Researcher: The target is a DUF2218 domain-containing protein from Burkholderiales.

Target sequence: MKQRKGRVATPDASRWLTRLCLHFSRKIDVTHDAHQGLAHFPWGRCRLHVDGACLCFDCDADDEEGLTQVVYVIDAHVKLFSRKQPLQVEWDTVQSA

Starting binder: SNFFKYLSKEEKIEMFKQIAKIIRENGDEILKKLREQGNDDKADIVELALDFVDFFEDEDELEEFFDEGEIIVEFFAEEIEALQEVLEIINQ

Computed backbone of the complex, before any changes:
Amino acid sequence: MKQRKGRVATPDASRWLTRLCLHFSRKIDVTHDAHQGLAHFPWGRCRLHVDGACLCFDCDADDEEGLTQVVYVIDAHVKLFSRKQPLQVEWDTVQSA
Amino acid sequence: SNFFKYLSKEEKIEMFKQIAKIIRENGDEILKKLREQGNDDKADIVELALDFVDFFEDEDELEEFFDEGEIIVEFFAEEIEALQEVLEIINQ
Repeated sequence: MKQRKGRVATPDASRWLTRLCLHFSRKIDVTHDAHQGLAHFPWGRCRLHVDGACLCFDCDADDEEGLTQVVYVIDAHVKLFSRKQPLQVEWDTVQSA
Repeated sequence: SNFFKYLSKEEKIEMFKQIAKIIRENGDEILKKLREQGNDDKADIVELALDFVDFFEDEDELEEFFDEGEIIVEFFAEEIEALQEVLEIINQ
């Protein structure tokens, strides 16, 4: 199992969580409430949760290729949905060895 | 989802440009009308489109969007069909 964590700082973290989860739910299986969500992508999963003024993403997949796809989808959607007030996910550094 | 998936890349780009023009010209009025009707689900769709209308009108960014892969396009296909449905209702 491969994992990657990211976060975006916003005072509207719960609204962003709901917005992303509703958007993804049009195509994939998503469960959520105002403070956490779980999105089941074809290539892996993303758990969303609110931590104060941060929206946090915990992505996982069986291999690196699947993980890259999940991360890319999250990153691209946050950028696309925030063009007027830009937000960018800050992904944690993957530890080698 | 059925309609949008059958379009060529050039047709998808042109459709995005046409939708973006309508949203740029009419989006605030459409949003107000939908909120007054209590149709918040459709209003949220239009509000989202207002957030990135400049992206849809920039042909270079649209080319990059479609070049980044069908995965992102597939997630937006359902949103685009929903937005088209809203726009057809308003413009009739």

Modeller: Every structure and binding outcome here is computed, not measured.

Researcher: The first round is K5D+L48F+F75T. Binder Lys5 has no steady contact, Leu48 rests on target Phe81, and Phe75 sits among target Phe24, Lys27, Ile28, Phe41, Val73 and His77. What happens?

Modeller: The predicted effect is negative, and no reliable pose emerges. Threonine probably cannot fill that largely hydrophobic pocket, though any of the swaps could contribute.

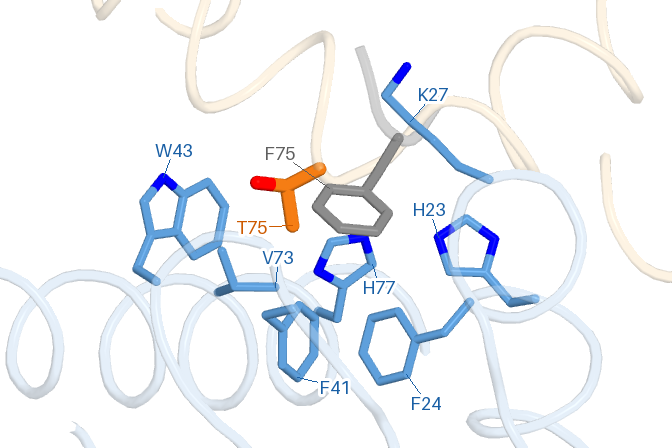
F75T on the earlier pose near target Phe24, Lys27 and Phe41, with the old side chain gray, the new one orange and target residues blue. Only one of the repeated predictions is pictured each time, with dashes for its possible hydrogen bonds; some don't hold up in repeat predictions, and the text doesn't count them.

Researcher: What about E47Q+E79L? Binder Glu47 grazes target Arg15, while Glu79 hydrogen-bonds to target His23 and forms a salt bridge with Arg26.

Modeller: The predicted effect is negative, with the binder's placement uncertain. Both swaps remove negative charge beside arginines, a plausible cause.

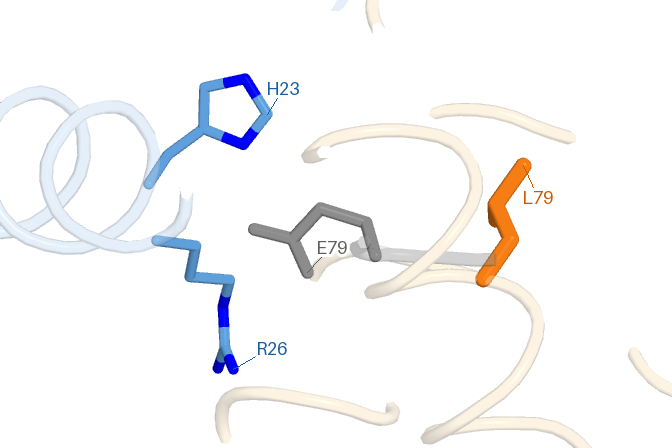
E79L on the earlier pose, with target His23 and Arg26.

Researcher: And I45V+L48Y? Binder Ile45 lies against target Arg26, and Leu48 against target Phe81.

Modeller: This pair has a negative predicted effect and no dependable pose. Valine may offer too little surface, or tyrosine too much bulk.

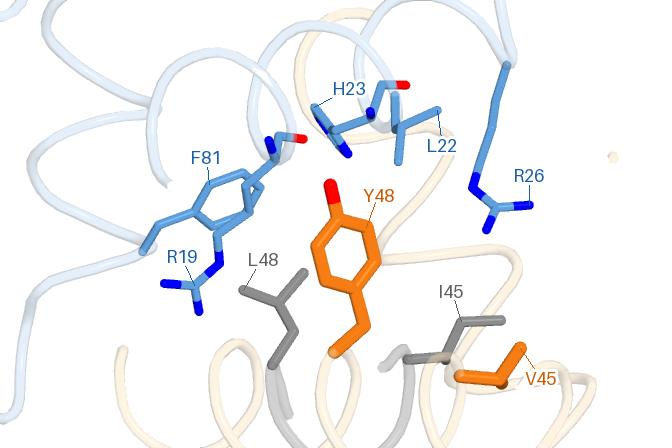
I45V+L48Y on the earlier pose, near target Arg26 and Phe81.

Researcher: In D51Q+I72F, binder Asp51 starts out paired with target Arg19, and Ile72 touches target Tyr72, Val73, Ala76 and His77.

Modeller: The prediction is negative, without a convincing pose. A phenyl ring could crowd that stretch of target helix, and glutamine cannot form the salt bridge.

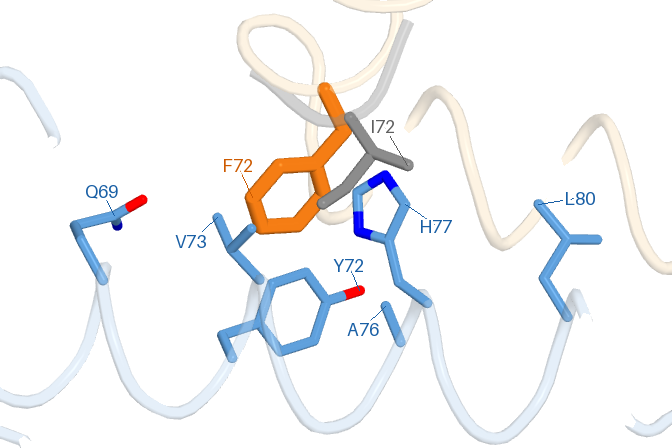
I72F near target Tyr72, Val73, Ala76 and His77.

Researcher: What does L48A do alone, shortening the binder leucine that meets target Phe81?

Modeller: Its predicted effect is negative, and the pose is unresolved. The starting design seems to need that hydrophobic contact.

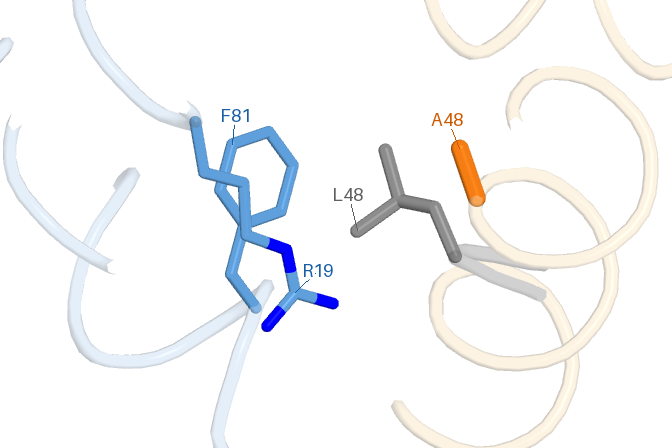
L48A on the earlier pose, with target Arg19 and Phe81.

Researcher: How about E79N, at the binder glutamate that engages target His23 and Arg26?

Modeller: The predicted effect is negative, again with no trustworthy pose. Asparagine can hydrogen-bond but is neutral, which suggests that charge matters here.

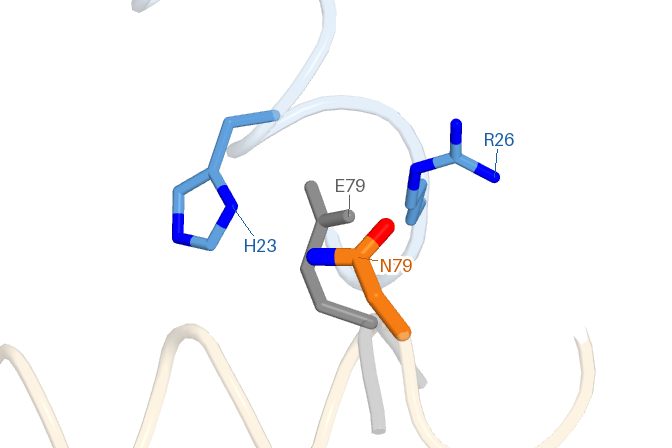
E79N on the earlier pose, beside target His23 and Arg26.

Researcher: Take D51V+F55D. Binder Asp51 pairs with target Arg19, and Phe55 leans on target Leu80 and Arg83.

Modeller: The predicted effect is about neutral, so the starting design stays the baseline. Binder Val51 rests on target Arg19, Asp55 only brushes target Phe81 and Lys84, and binder Asp54 gains a backbone hydrogen bond with that lysine. These contacts may offset the losses.

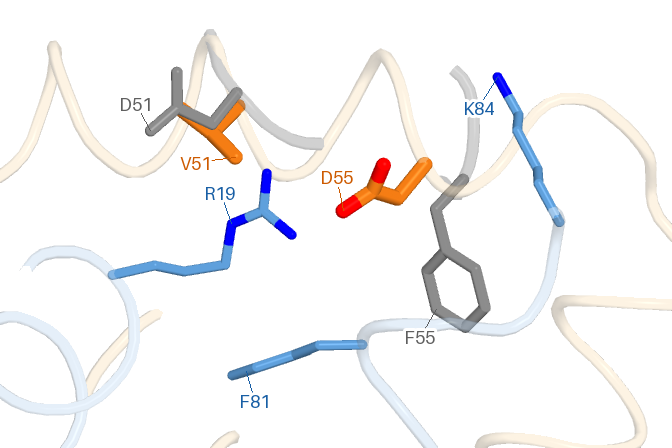
D51V+F55D near target Arg19, Phe81 and Lys84, with the old binder laid onto the new pose.

Researcher: And E79D, shortening the binder acid that reaches target His23 and Arg26?

Modeller: The predicted effect is positive, and this becomes the baseline. Binder Asp79 keeps the histidine hydrogen bond but loses the salt bridge. Binder Asp44 now meets target Leu22, and Glu78 meets target Lys27. A shorter acid may let the helices settle better while keeping negative charge near a basic patch.

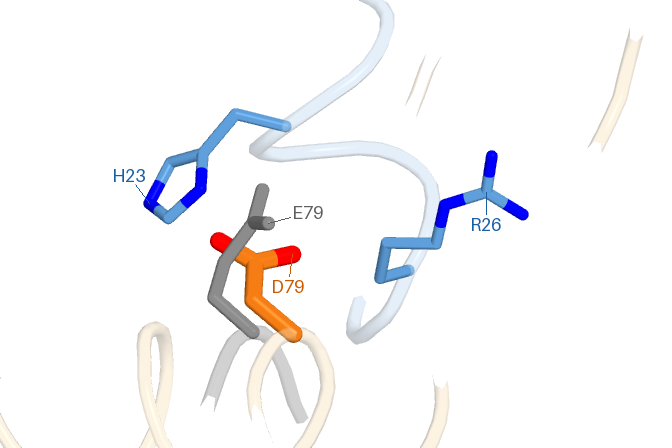
E79D with target His23 and Arg26.

Researcher: Next is L48A+F52L+G69Q. Binder Leu48 now touches target His23 and Phe81, Phe52 also touches that phenylalanine, and Gly69 skims target Tyr72.

Modeller: Together they have a positive predicted effect, and all are kept. Binder Leu52 reaches target Leu80, Phe81 and Arg83, while Ala48 and Gln69 make only faint contacts. Target Arg15 trades its salt bridge with binder Asp51 for one with Glu47, and binder Phe76 leaves target His77. L48A was unfavorable alone, so its effect seems to depend on its surroundings; Leu52 may compensate.

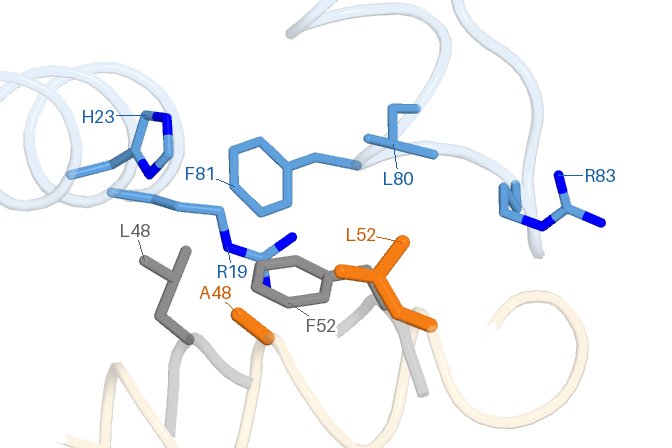
L48A+F52L near target Leu80, Phe81 and Arg83.

Researcher: What of D54P+F55V+E78Y? Binder Asp54 has no stable contact, Phe55 lies on target Leu80 and Arg83, and Glu78 on target Arg26 and Lys27.

Modeller: The predicted effect is strongly negative. Binder Val55 and Tyr78 keep those partners and Pro54 grazes target Lys84, but binder Ile45 loses target Arg26, despite gains elsewhere. Proline, lacking a backbone NH, may distort the binder's second helix.

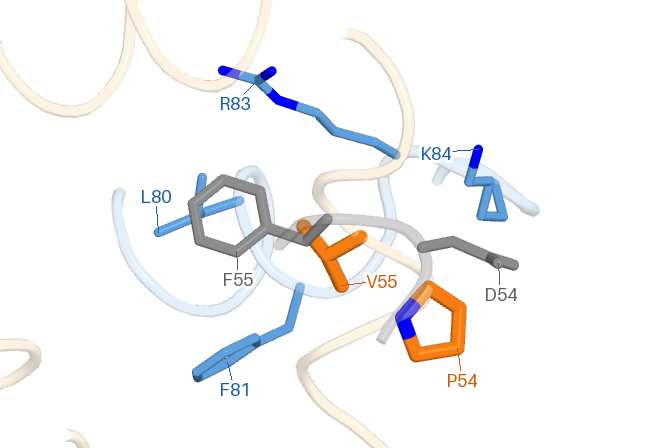
D54P+F55V near target Leu80, Arg83 and Lys84, with the old binder laid onto the new pose.

Researcher: And I45L+E78Y? Binder Ile45 and Glu78 both touch target Arg26, and the glutamate also meets target Lys27.

Modeller: A large positive effect is predicted, giving a new baseline. Both positions retain their partners, while binder Ala48 gains target Arg19 and Phe75 gains target His23. Leucine suits helices, and tyrosine can lie along the hydrocarbon stems of arginine and lysine. Either could explain the gain, and E78Y looks less likely to have caused the previous drop.

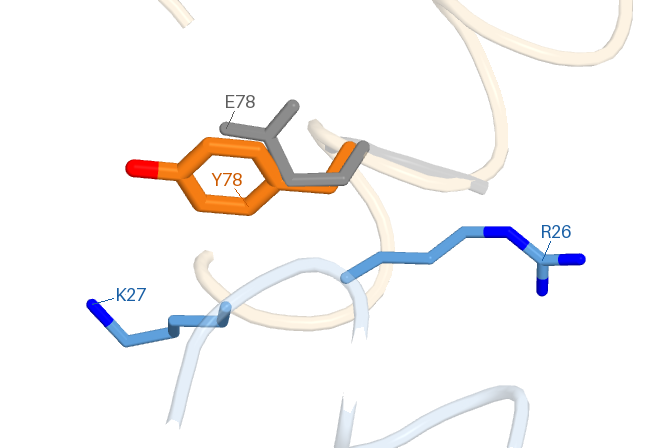
E78Y with target Arg26 and Lys27.

Researcher: Consider F55V+Q69N. Binder Phe55 contacts target Leu80 and Arg83, and Gln69 lightly touches target Tyr72 and Ala76.

Modeller: The predicted effect is sharply negative. Binder Val55 loses the leucine, although Asn69 hydrogen-bonds to the tyrosine. Both variants carrying F55V fare badly, but neither isolates it, and aspartate was tolerated there alongside D51V.

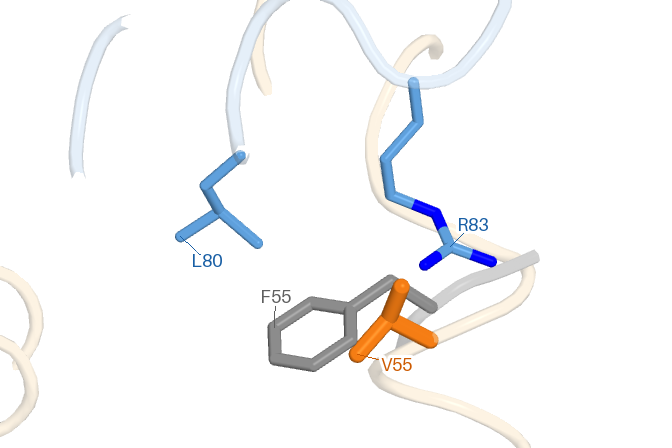
F55V with target Leu80 and Arg83.

Researcher: What about E70P+I72V? Binder Glu70 makes no lasting contact, and Ile72 touches target Tyr72, Val73, Ala76 and His77.

Modeller: The predicted effect is positive, and both join the baseline. Binder Val72 keeps only the tyrosine and histidine, and Pro70 stays off the target. Binder Asp44 gains a salt bridge with target Arg19, while Phe75 loses target His23. Proline may steady the start of the binder's fourth helix, or valine may fit more easily.

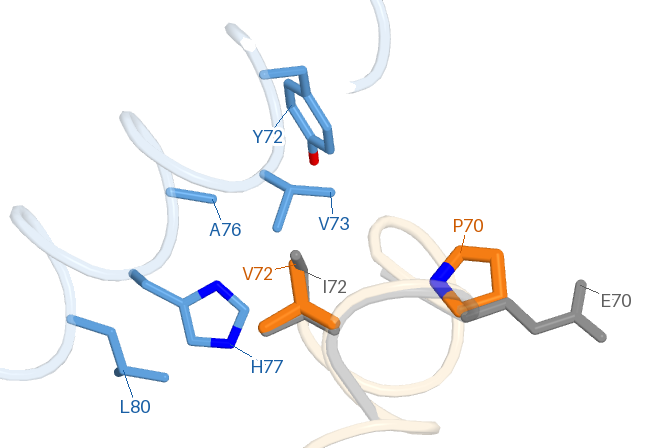
E70P+I72V near target Tyr72, Val73, Ala76 and His77.

Researcher: Now A49G+E68K. Binder Ala49 has no regular target partner, and Glu68 just brushes target Tyr72.

Modeller: The predicted effect is large and negative. Local contacts hardly change, but two salt bridges disappear: binder Asp41 to target Arg26, and binder Asp44 to target Arg19. Glycine may loosen the helix carrying those acids, and lysine adds positive charge against an already basic surface.

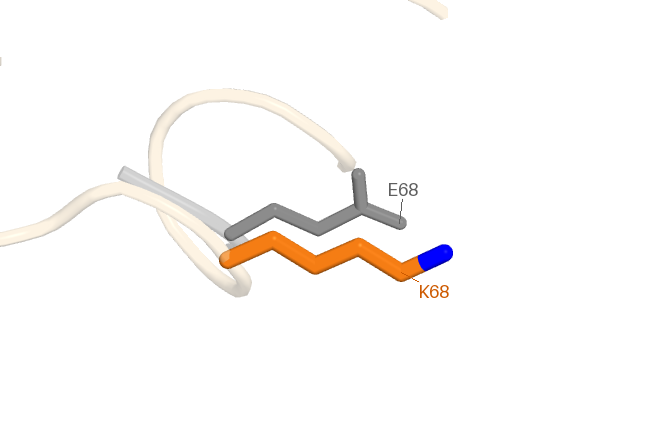
E68K, with no target residue close enough to draw.

Researcher: What does Q69N do by itself? In this baseline, binder Gln69 hydrogen-bonds to target Tyr72.

Modeller: Its predicted effect is strongly negative. Binder Asn69 gives up that bond and rests on target Ala76. Binder Asp54 and Phe55 gain contacts, but the same two salt bridges go. Glutamine's extra length may help position the binder. Asparagine did bond to the tyrosine in the earlier unfavorable pair, so that bond alone seems insufficient.

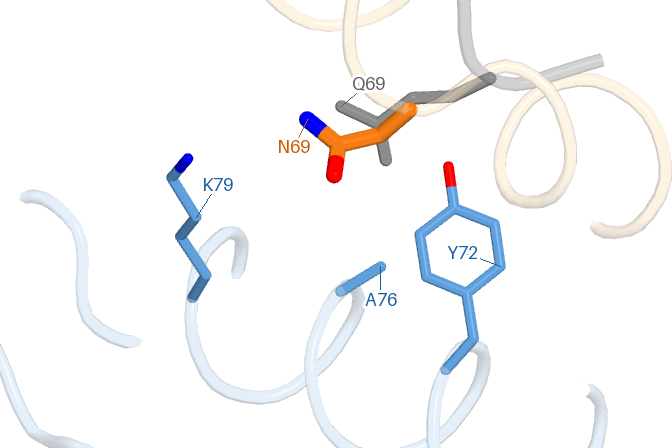
Q69N near target Tyr72, Ala76 and Lys79.

Researcher: And F65L+E74S? Binder Phe65 sits against target Leu80, and Glu74 has slight contact with target Lys27.

Modeller: A large negative effect is predicted. Binder Ser74 hydrogen-bonds to the lysine, but Leu65 loses steady contact, and the salt bridges from binder Asp41 and Asp44 vanish. Reduced hydrophobic reach or the lost charge could be responsible.

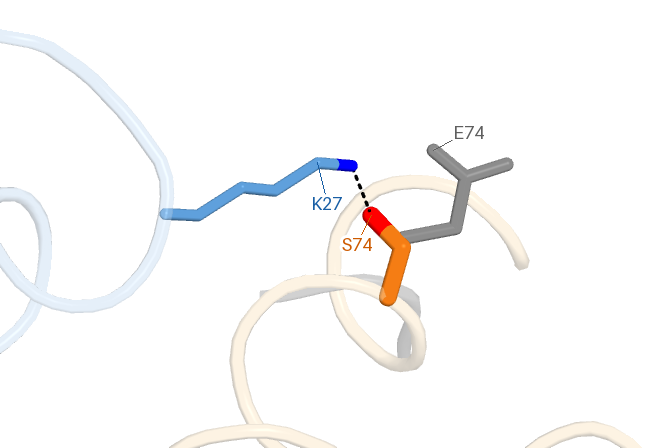
E74S with target Lys27.

Researcher: How does A48M+D79K fare? Binder Ala48 touches target Arg19 and Phe81. Asp79 hydrogen-bonds to target His23 and by now forms a salt bridge with Arg26.

Modeller: The predicted effect is heavily negative. Binder Met48 keeps only the phenylalanine. Lys79 still touches the histidine but puts positive charge beside target Arg26, and binder Asp41 and Asp44 again lose their salt bridges. Repulsion fits the other results at position 79, though methionine may contribute.

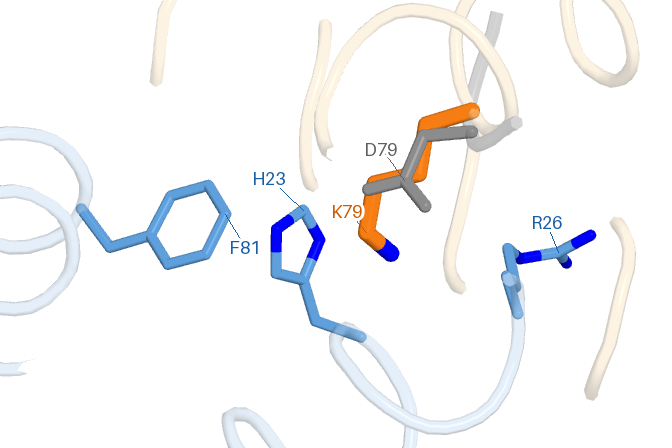
D79K near target His23, Arg26 and Phe81.

Researcher: Which design is best overall?

Modeller: The one carrying I45L+L48A+F52L+G69Q+E70P+I72V+E78Y+D79's parent swap, E79D. Its modelled interface is confident, and its predicted binding is far better than the start's.

Final binder: SNFFKYLSKEEKIEMFKQIAKIIRENGDEILKKLREQGNDDKADLVEAALDLVDFFEDEDELEEFFDEQPIVVEFFAYDIEALQEVLEIINQ

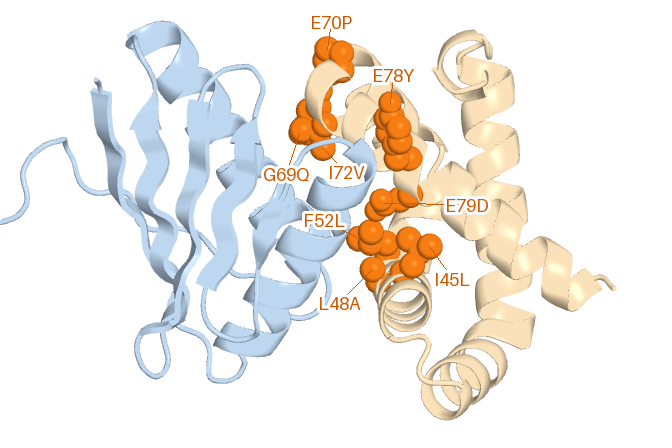
The final complex, with the target pale blue, the binder pale orange and side chains that differ from the start as orange spheres.

Researcher: What does this target want from a binder?

Modeller: The predictions favor hydrophobic contact bordered by acids. Binder Phe75 fills the pocket around target Phe24, Ile28 and Phe41, while binder Leu52, Phe55, Phe65 and Phe76 cover the patch around target Leu80 and Phe81. Binder Asp41 and Asp79 pair with target Arg26, binder Asp44, Glu47 and Asp51 with target Arg19, and binder Glu61 with target Arg83.

Single swaps give the clearest preferences on the binder: aspartate at 79, and glutamine over asparagine at 69. Leu45 with Tyr78, and Pro70 with Val72, are favored as pairs, and small Ala48 only in combination with other swaps.

With less certainty, the predictions argue against bulky residues at binder positions 48 and 72, shrinking Phe65 or Phe75, proline or glycine within the second helix, and positive charge facing the target's arginines.